# A nanobody against an Aeromonas TnsA domain protein, swap by swap

A tryptophan projects from the end of a helix on the target, a TnsA endonuclease N-terminal domain-containing protein from Aeromonas. The starting binder, a 123-residue nanobody, gathers side chains from all three of its binding loops, CDR1 to CDR3, around that ring. All structures and binding effects here are computed rather than measured, and may be mistaken.

Target sequence: MKQKMVKQPIITDAEIAKTERYNRDIQAWGYRPWVTVRQSHTHGQGQIVYSHKTKREHHLLSRGERRPFFYFEHDPTVIDILEQYPLPLHKTLEIAASLNIVHPGNYKERGNHGGRIPAKTMTQDFFSVEAIR

Starting nanobody: QVQLQESGGGLVQAGDSLRLSCAASGRGVSKYAMGWFRQAPGKEREFVAASLTENRYADSVKGRFTISRNNAKNTVYLQMNSLKPEDTAVYYCVARKMDDNGYPSTDDADEYWGQGTQVTVSS

This is the structural model for those sequences.
């Protein structure tokens, strides 16, 4: 039985450079979500909420993220909350290929890459940092 | 549009202290993320310290180095105590414009580096 393999987007030099700059920036300047509310506000569901735990504003991209955020905010074992945490693009592409599903891509940039679609970095809604006792 | 000039580097012995200064011109820096990086010969440039809402330090310098800033003088400082030979490097001041969300901008054009000042620590 033959199964059609879906075509995957490619990892571009531009996305690699963006990731390297991002990793340097968070090391130096502290955590910043991969995607902010302003960058994704087209649906009007995003909000910015302050955390007394982290002493910074957090970007929640949908109303469904509010409950997990407030759970982490009030959990005494949680010391940091990393919203919109970027996932390693190499690994998410590998998983998409193994599941035979199309990985997210930047379709508006097709013409810039010889007709191939640049892969888009995926994010996890939250990564919580916990104290070790 | 921000120009950064480091000063205060030099040759010192292990255990000595130095204070680096970074004077900014062209704009006030109160709304900029300011910091220090260093690069030893044959090594990659590495983060040292940053002055933001809270000061941040690389693990290798925590407890020995202190970053501070004087916004009225558009100057950021790096107080380096208990210097070690492994602290030998060119030290660079960096400024990064803050975006509308209060994070350092991701645009390369919004990042400014000084020319560096040499710190040499002999044993």
């Amino acid at each position: 039985m033959k199964q059609k393999m879906v075509k995957q987007p490619i990892i571009t030099d531009a996305e690699i450079a963006k990731t390297e700059r991002y990793n340097r920036d968070i090391q130096a300047w502290g955590y910043r979500p991969w995607v902010t509310v302003r960058q994704s506000h087209t649906h009007g569901q995003g909000q910015i909420v302050y955390s007394h735990k982290t002493k910074r504003e957090h970007h929640l991209l949908s109303r469904g993220e509010r409950r997990p955020f407030f759970y982490f905010e009030h959990d005494p074992t949680v010391i940091d909350i990393l919203e919109q945490y970027p996932l390693p693009l190499h690994k998410t592409l590998e998983i998409a290929a193994s599941l035979n599903i199309v990985h997210p891509g930047n379709y508006k940039e097709r013409g810039n890459h010889g007709g191939r679609i640049p892969a888009k970095t995926m994010t996890q809604d939250f990564f919580s940092v916990e104290a070790i006792r | 549009q921000v120009q950064l000039q480091e000063s205060g580097g030099g040759l010192v012995q292990a255990g000595d202290s130095l204070r680096l200064s970074c004077a900014a011109s062209g704009r006030g820096v109160s709304k900029y993320a300011m910091g220090w990086f260093r690069q030893a010969p044959g090594k990659e440039r590495e983060f040292v310290a940053a002055s933001l809402t809270e000061n941040r330090y690389a693990d290798s310098v925590k407890g020995r180095f202190t970053i501070s800033r004087n916004n009225a003088k558009n100057t950021v400082y790096l107080q380096m105590n208990s210097l070690k030979p492994e602290d030998t490097a060119v030290y660079y001041c960096v400024a990064r414009k803050m975006d509308d969300n209060g994070y350092p901008s991701t645009d390369d054009a919004d990042e400014y580096w000084g020319q560096g000042t040499q710190v040499t620590v002999s044993s």

Residues are numbered sequentially along each chain, not by an antibody scheme. Each trial makes one or two swaps in the template, meaning the best binder so far.

## CDR2 and the target helix

Trial 1 makes R56→L in CDR2. The binder's arginine hydrogen-bonds to the backbone of target I26, Q27 and A28, and lies against target G30 and the tryptophan, W29. The swap is predicted to reduce affinity compared with the template. No reliable pose emerges, but one plausible cost is that leucine cannot donate hydrogen bonds to the carbonyls exposed at a helix end.

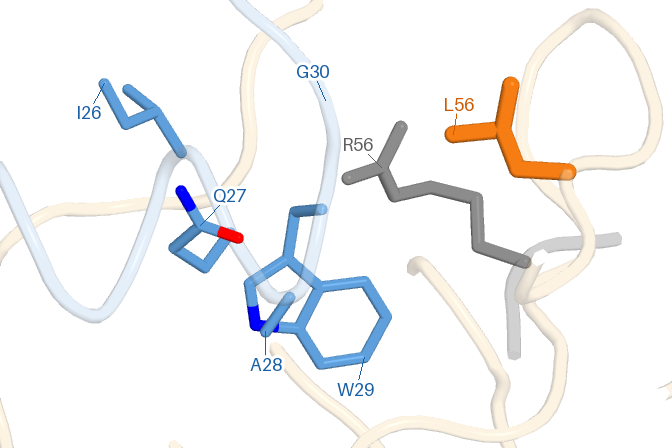
R56→L beside target I26 to G30, with the old side chain gray, the new one orange and target residues blue. The close-ups each come from a single predicted structure, whose polar contacts are dashed; the text counts only contacts that most of the models share.

Trial 2 pairs G35→K in CDR1 with D108→F in CDR3. The glycine grazes target W29, while the aspartate forms a salt bridge with target R21. In this mutant, predicted binding is diminished. Its placement is uncertain, and either the removed salt bridge or a new charge near the tryptophan could be responsible.

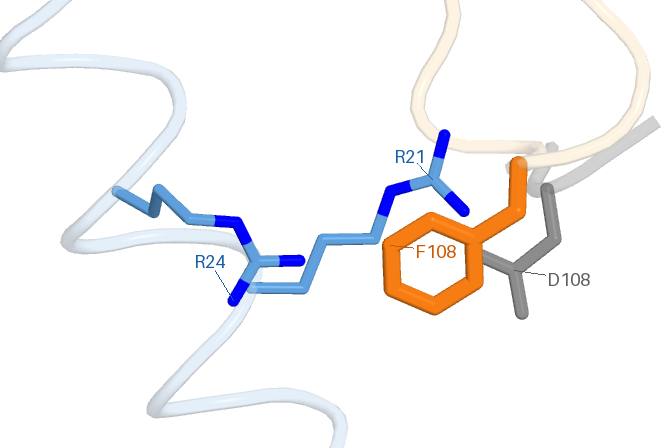
D108→F with target R21 and R24.

Trial 3 tries R56→Q, again replacing the arginine at the end of the target helix. Relative to the template, this is predicted to be detrimental to binding. There is no dependable structure to inspect. Glutamine can donate hydrogen bonds but is shorter and uncharged, so polarity alone seems insufficient here.

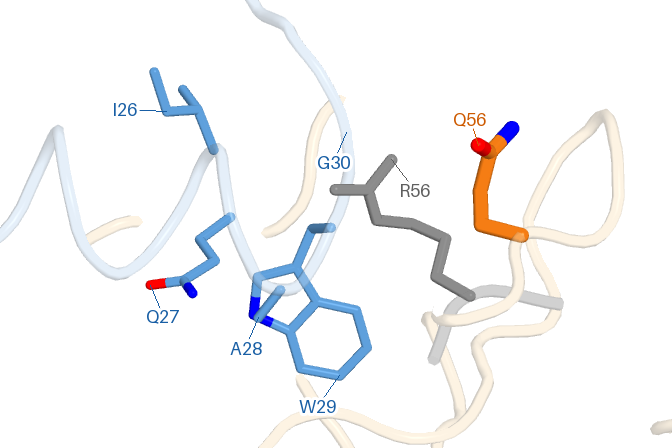
R56→Q with target I26 to G30.

Trial 4 combines G35→F with E111→Q. The glycine lies at the edge of target W29, and the CDR3 glutamate sits near another negative charge, target D25. Carrying both swaps, the binder is impaired in modelled binding. Removing a repulsion sounds helpful, but without a trustworthy pose or separate swaps, neither change can be judged alone.

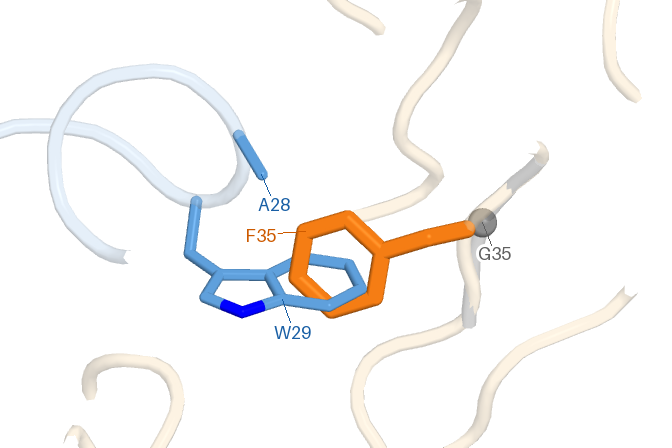
G35→F, laid onto the template's pose, with target A28 and W29.

## CDR3 and the target strands

Trial 5 makes N101→Y, where the binder's asparagine rests against target H59. The variant outperforms the template in predicted binding, and Y101 is carried forward. The tyrosine lies against target I48 and E57, although binder D99 loses its salt bridge to target R32. The broad ring probably covers the strand surface better than a small amide does.

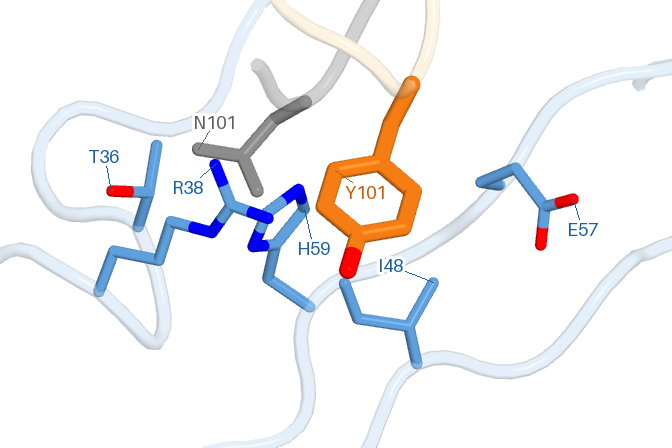
N101→Y among target T36, R38, I48, E57 and H59.

## CDR2 beside the tryptophan

Trial 6 introduces A50→K at a CDR2 alanine that touches target W29. Computed affinity decreases sharply from that of the template. No convincing pose is found, but a long, charged side chain probably fits badly where a methyl group meets the ring.

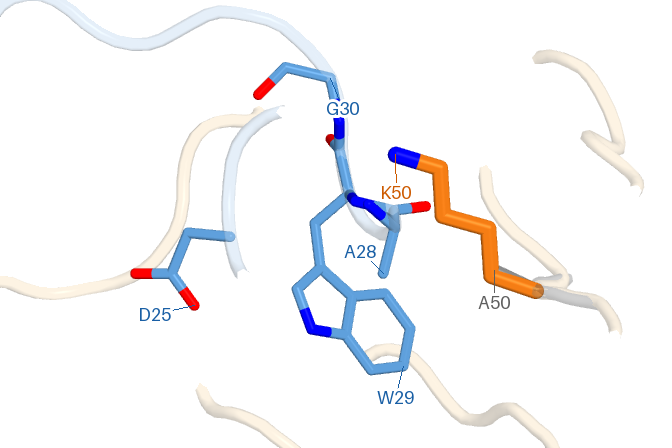
A50→K, laid onto the template's pose, with target D25, A28, W29 and G30.

Trial 7 tests R56→I. In this template the arginine still bonds to the backbone of target I26, Q27 and A28 and touches W29. The swap is predicted to reduce affinity greatly. The binder's position is unresolved, though isoleucine, like leucine, presumably leaves those backbone groups without a partner.

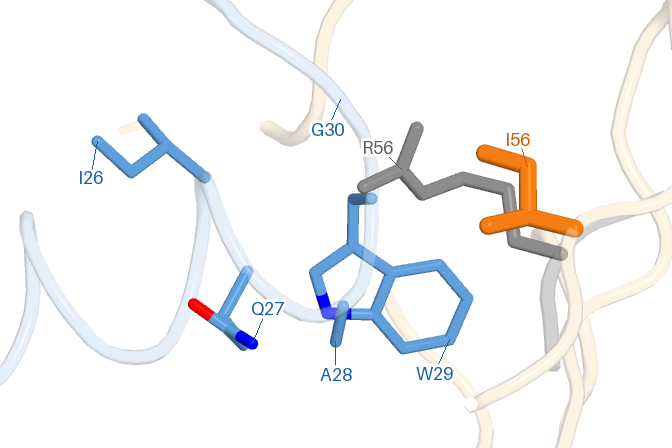
R56→I with target I26 to G30.

## Contacts along the target helix and loop

Trial 8 makes T106→L in CDR3. The threonine currently touches target R32 and Q39 and hydrogen-bonds to the latter. In this mutant, predicted binding is greatly enhanced, so L106 joins Y101 in the template.

The leucine nestles among target K18, Y22, R32 and W34, and its backbone hydrogen-bonds to target R21. Aromatic rings and the carbon stems of lysine and arginine can form a greasy pocket despite the charged tips, which probably explains the gain. Elsewhere, binder D99 recovers its salt bridge, and Y101 reaches target T36 and the backbone of R38.

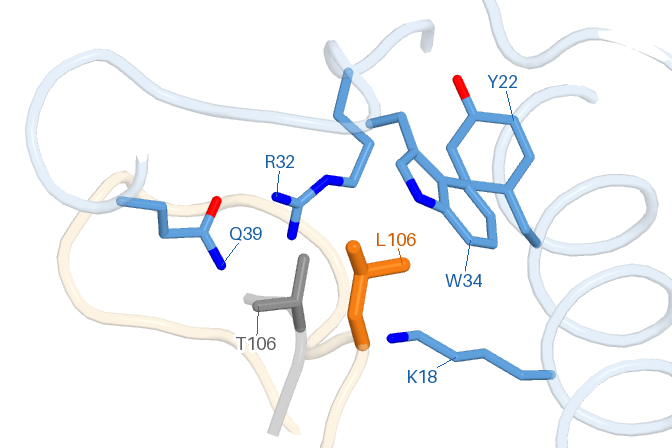
T106→L among target K18, Y22, R32, W34 and Q39.

Trial 9 couples L52→N in CDR2 with D99→E in CDR3. The leucine leans on target W29, and the aspartate pairs with target R32. Together the swaps are expected to be detrimental to binding relative to the template. Binder N52 hydrogen-bonds to the backbone of target W29, while E99 gives up the salt bridge and only brushes target R38. Binder D100 also loses its bridge to that arginine. Reduced nonpolar packing, lost charge pairs or both may account for the result.

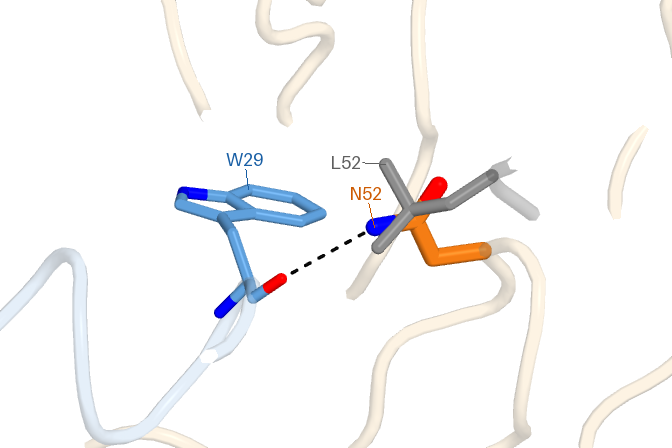
L52→N beside target W29.

Trial 10 makes R96→N in CDR3. This arginine forms a salt bridge with target D25 and lies against W29, but also sits near the positive target R21. With asparagine here, the binder is impaired in predicted binding. The shorter side chain scarcely reaches any of the three, suggesting that the bridge and packing are worth more than relief from the repulsion.

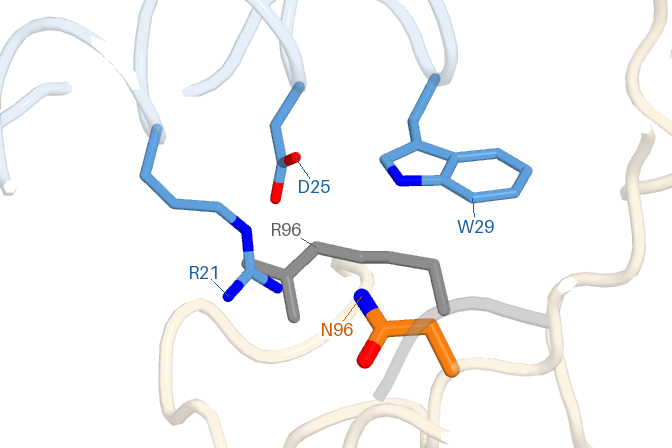
R96→N with target R21, D25 and W29.

Trial 11 tries P104→S. The CDR3 proline contacts target D25 and W29, and its backbone hydrogen-bonds to target R32. The variant underperforms the template in computed binding. Serine keeps these contacts and even adds a hydrogen bond to target D25, so the local contacts do not explain the loss. Proline's rigidity may help shape the loop: without it, binder Y101 loses its bond to target R38, and L106 its contact with target K18.

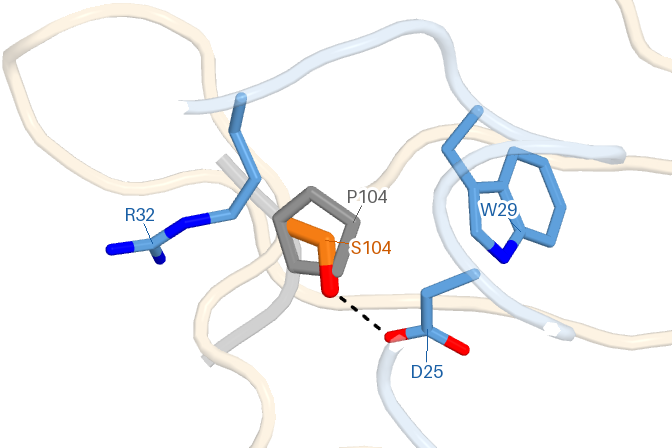
P104→S with target D25, W29 and R32.

Trial 12 makes L106→R, replacing the leucine among target K18, Y22, R32 and W34. Predicted affinity falls far below the template's. The arginine touches target Q39, loses the aromatic contacts and brings its charge close to target K18 and R32. Repulsion and lost packing are the likely causes, consistent with a preference for a nonpolar occupant.

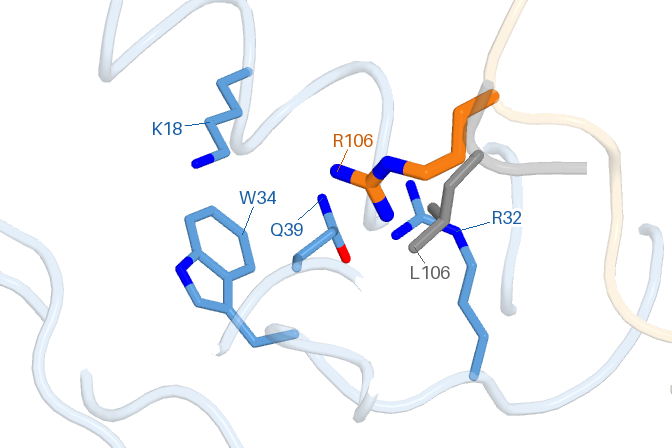
L106→R, with the template laid onto the variant's pose, near target K18, R32, W34 and Q39.

## CDR1 and CDR2 around the tryptophan

Trial 13 combines G35→F with R56→H. The glycine hardly meets target W29, while the arginine bonds to the backbone of target Q27 and A28 and lies along A28 to G30. The pair is predicted to roughly preserve affinity, and the template is kept. Both new rings contact target W29, while the arginine's backbone bonds disappear and binder A33 and R96 lose their contact with the tryptophan. Aromatic packing may offset these losses, though neither swap is tested alone.

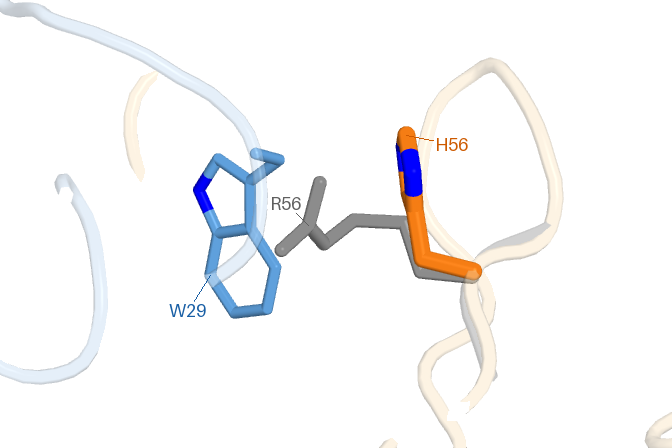
R56→H, with the template laid onto the variant's pose, beside target W29.

Trial 14 makes the neighboring CDR1 swaps A33→G and M34→I. The alanine rests on target W29, which the methionine only skims. In this double mutant, modelled binding is enhanced, and both swaps enter the template. Neither new residue has much contact with the tryptophan, but binder M98 now settles against it. A small rearrangement around the ring may be the benefit, with no way to credit one swap over the other.

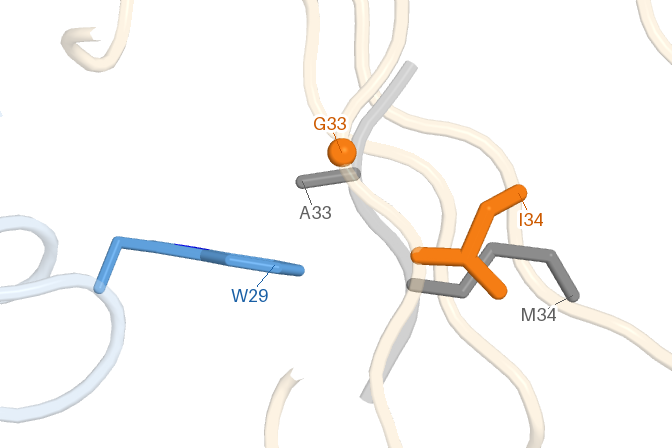
A33→G and M34→I beside target W29.

Trial 15 pairs L52→A with E54→Y in CDR2. The leucine contacts target W29, and the glutamate just reaches target K55. The variant's predicted binding parallels the template's, and the swaps are not kept. Alanine largely withdraws from the tryptophan, while tyrosine lies against the target's own R56. One contact may be compensating for the other.

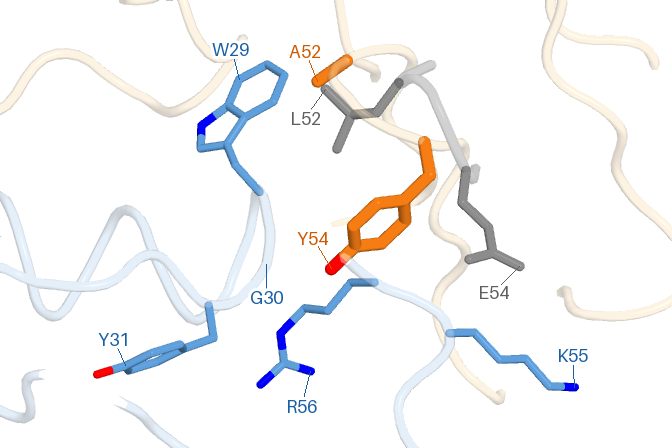
E54→Y and L52→A with target W29, G30, Y31, K55 and R56.

## The interface as a whole

The best design comes from trial 14 and carries A33→G, M34→I, N101→Y and T106→L. It is predicted to bind far better than the starting nanobody, and its interface is modelled with confidence.

Final nanobody: QVQLQESGGGLVQAGDSLRLSCAASGRGVSKYGIGWFRQAPGKEREFVAASLTENRYADSVKGRFTISRNNAKNTVYLQMNSLKPEDTAVYYCVARKMDDYGYPSLDDADEYWGQGTQVTVSS

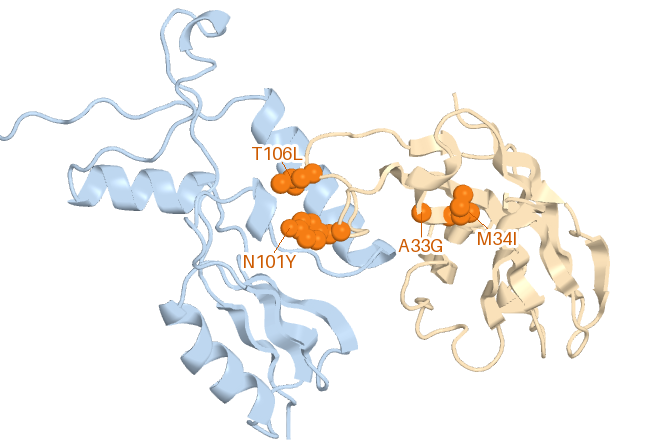
The final complex, with the target pale blue, the binder pale orange and side chains that differ from the start as orange spheres.

The predictions favor a close, largely nonpolar enclosure for target W29, built from binder A50, L52, M98 and P104, with G33 and I34 as a pair nearby. Binder R96 adds packing and the length to pair with target D25. At binder position 56, they favor arginine bonding to the helix end; histidine together with F35 is the only replacement tried that holds level.

Farther along CDR3, they favor an aromatic ring at 101 against the target strands, proline at 104, and leucine at 106, the swap with the largest predicted gain, in the pocket by target Y22 and W34. Binder D99 and D100 supply modelled salt bridges to target R32 and R38. The changes to avoid, on these predictions, are positive charge at binder positions 50 or 106, an aliphatic residue or glutamine at 56, and small polar replacements at 96 or 104, even when they offer a new hydrogen bond.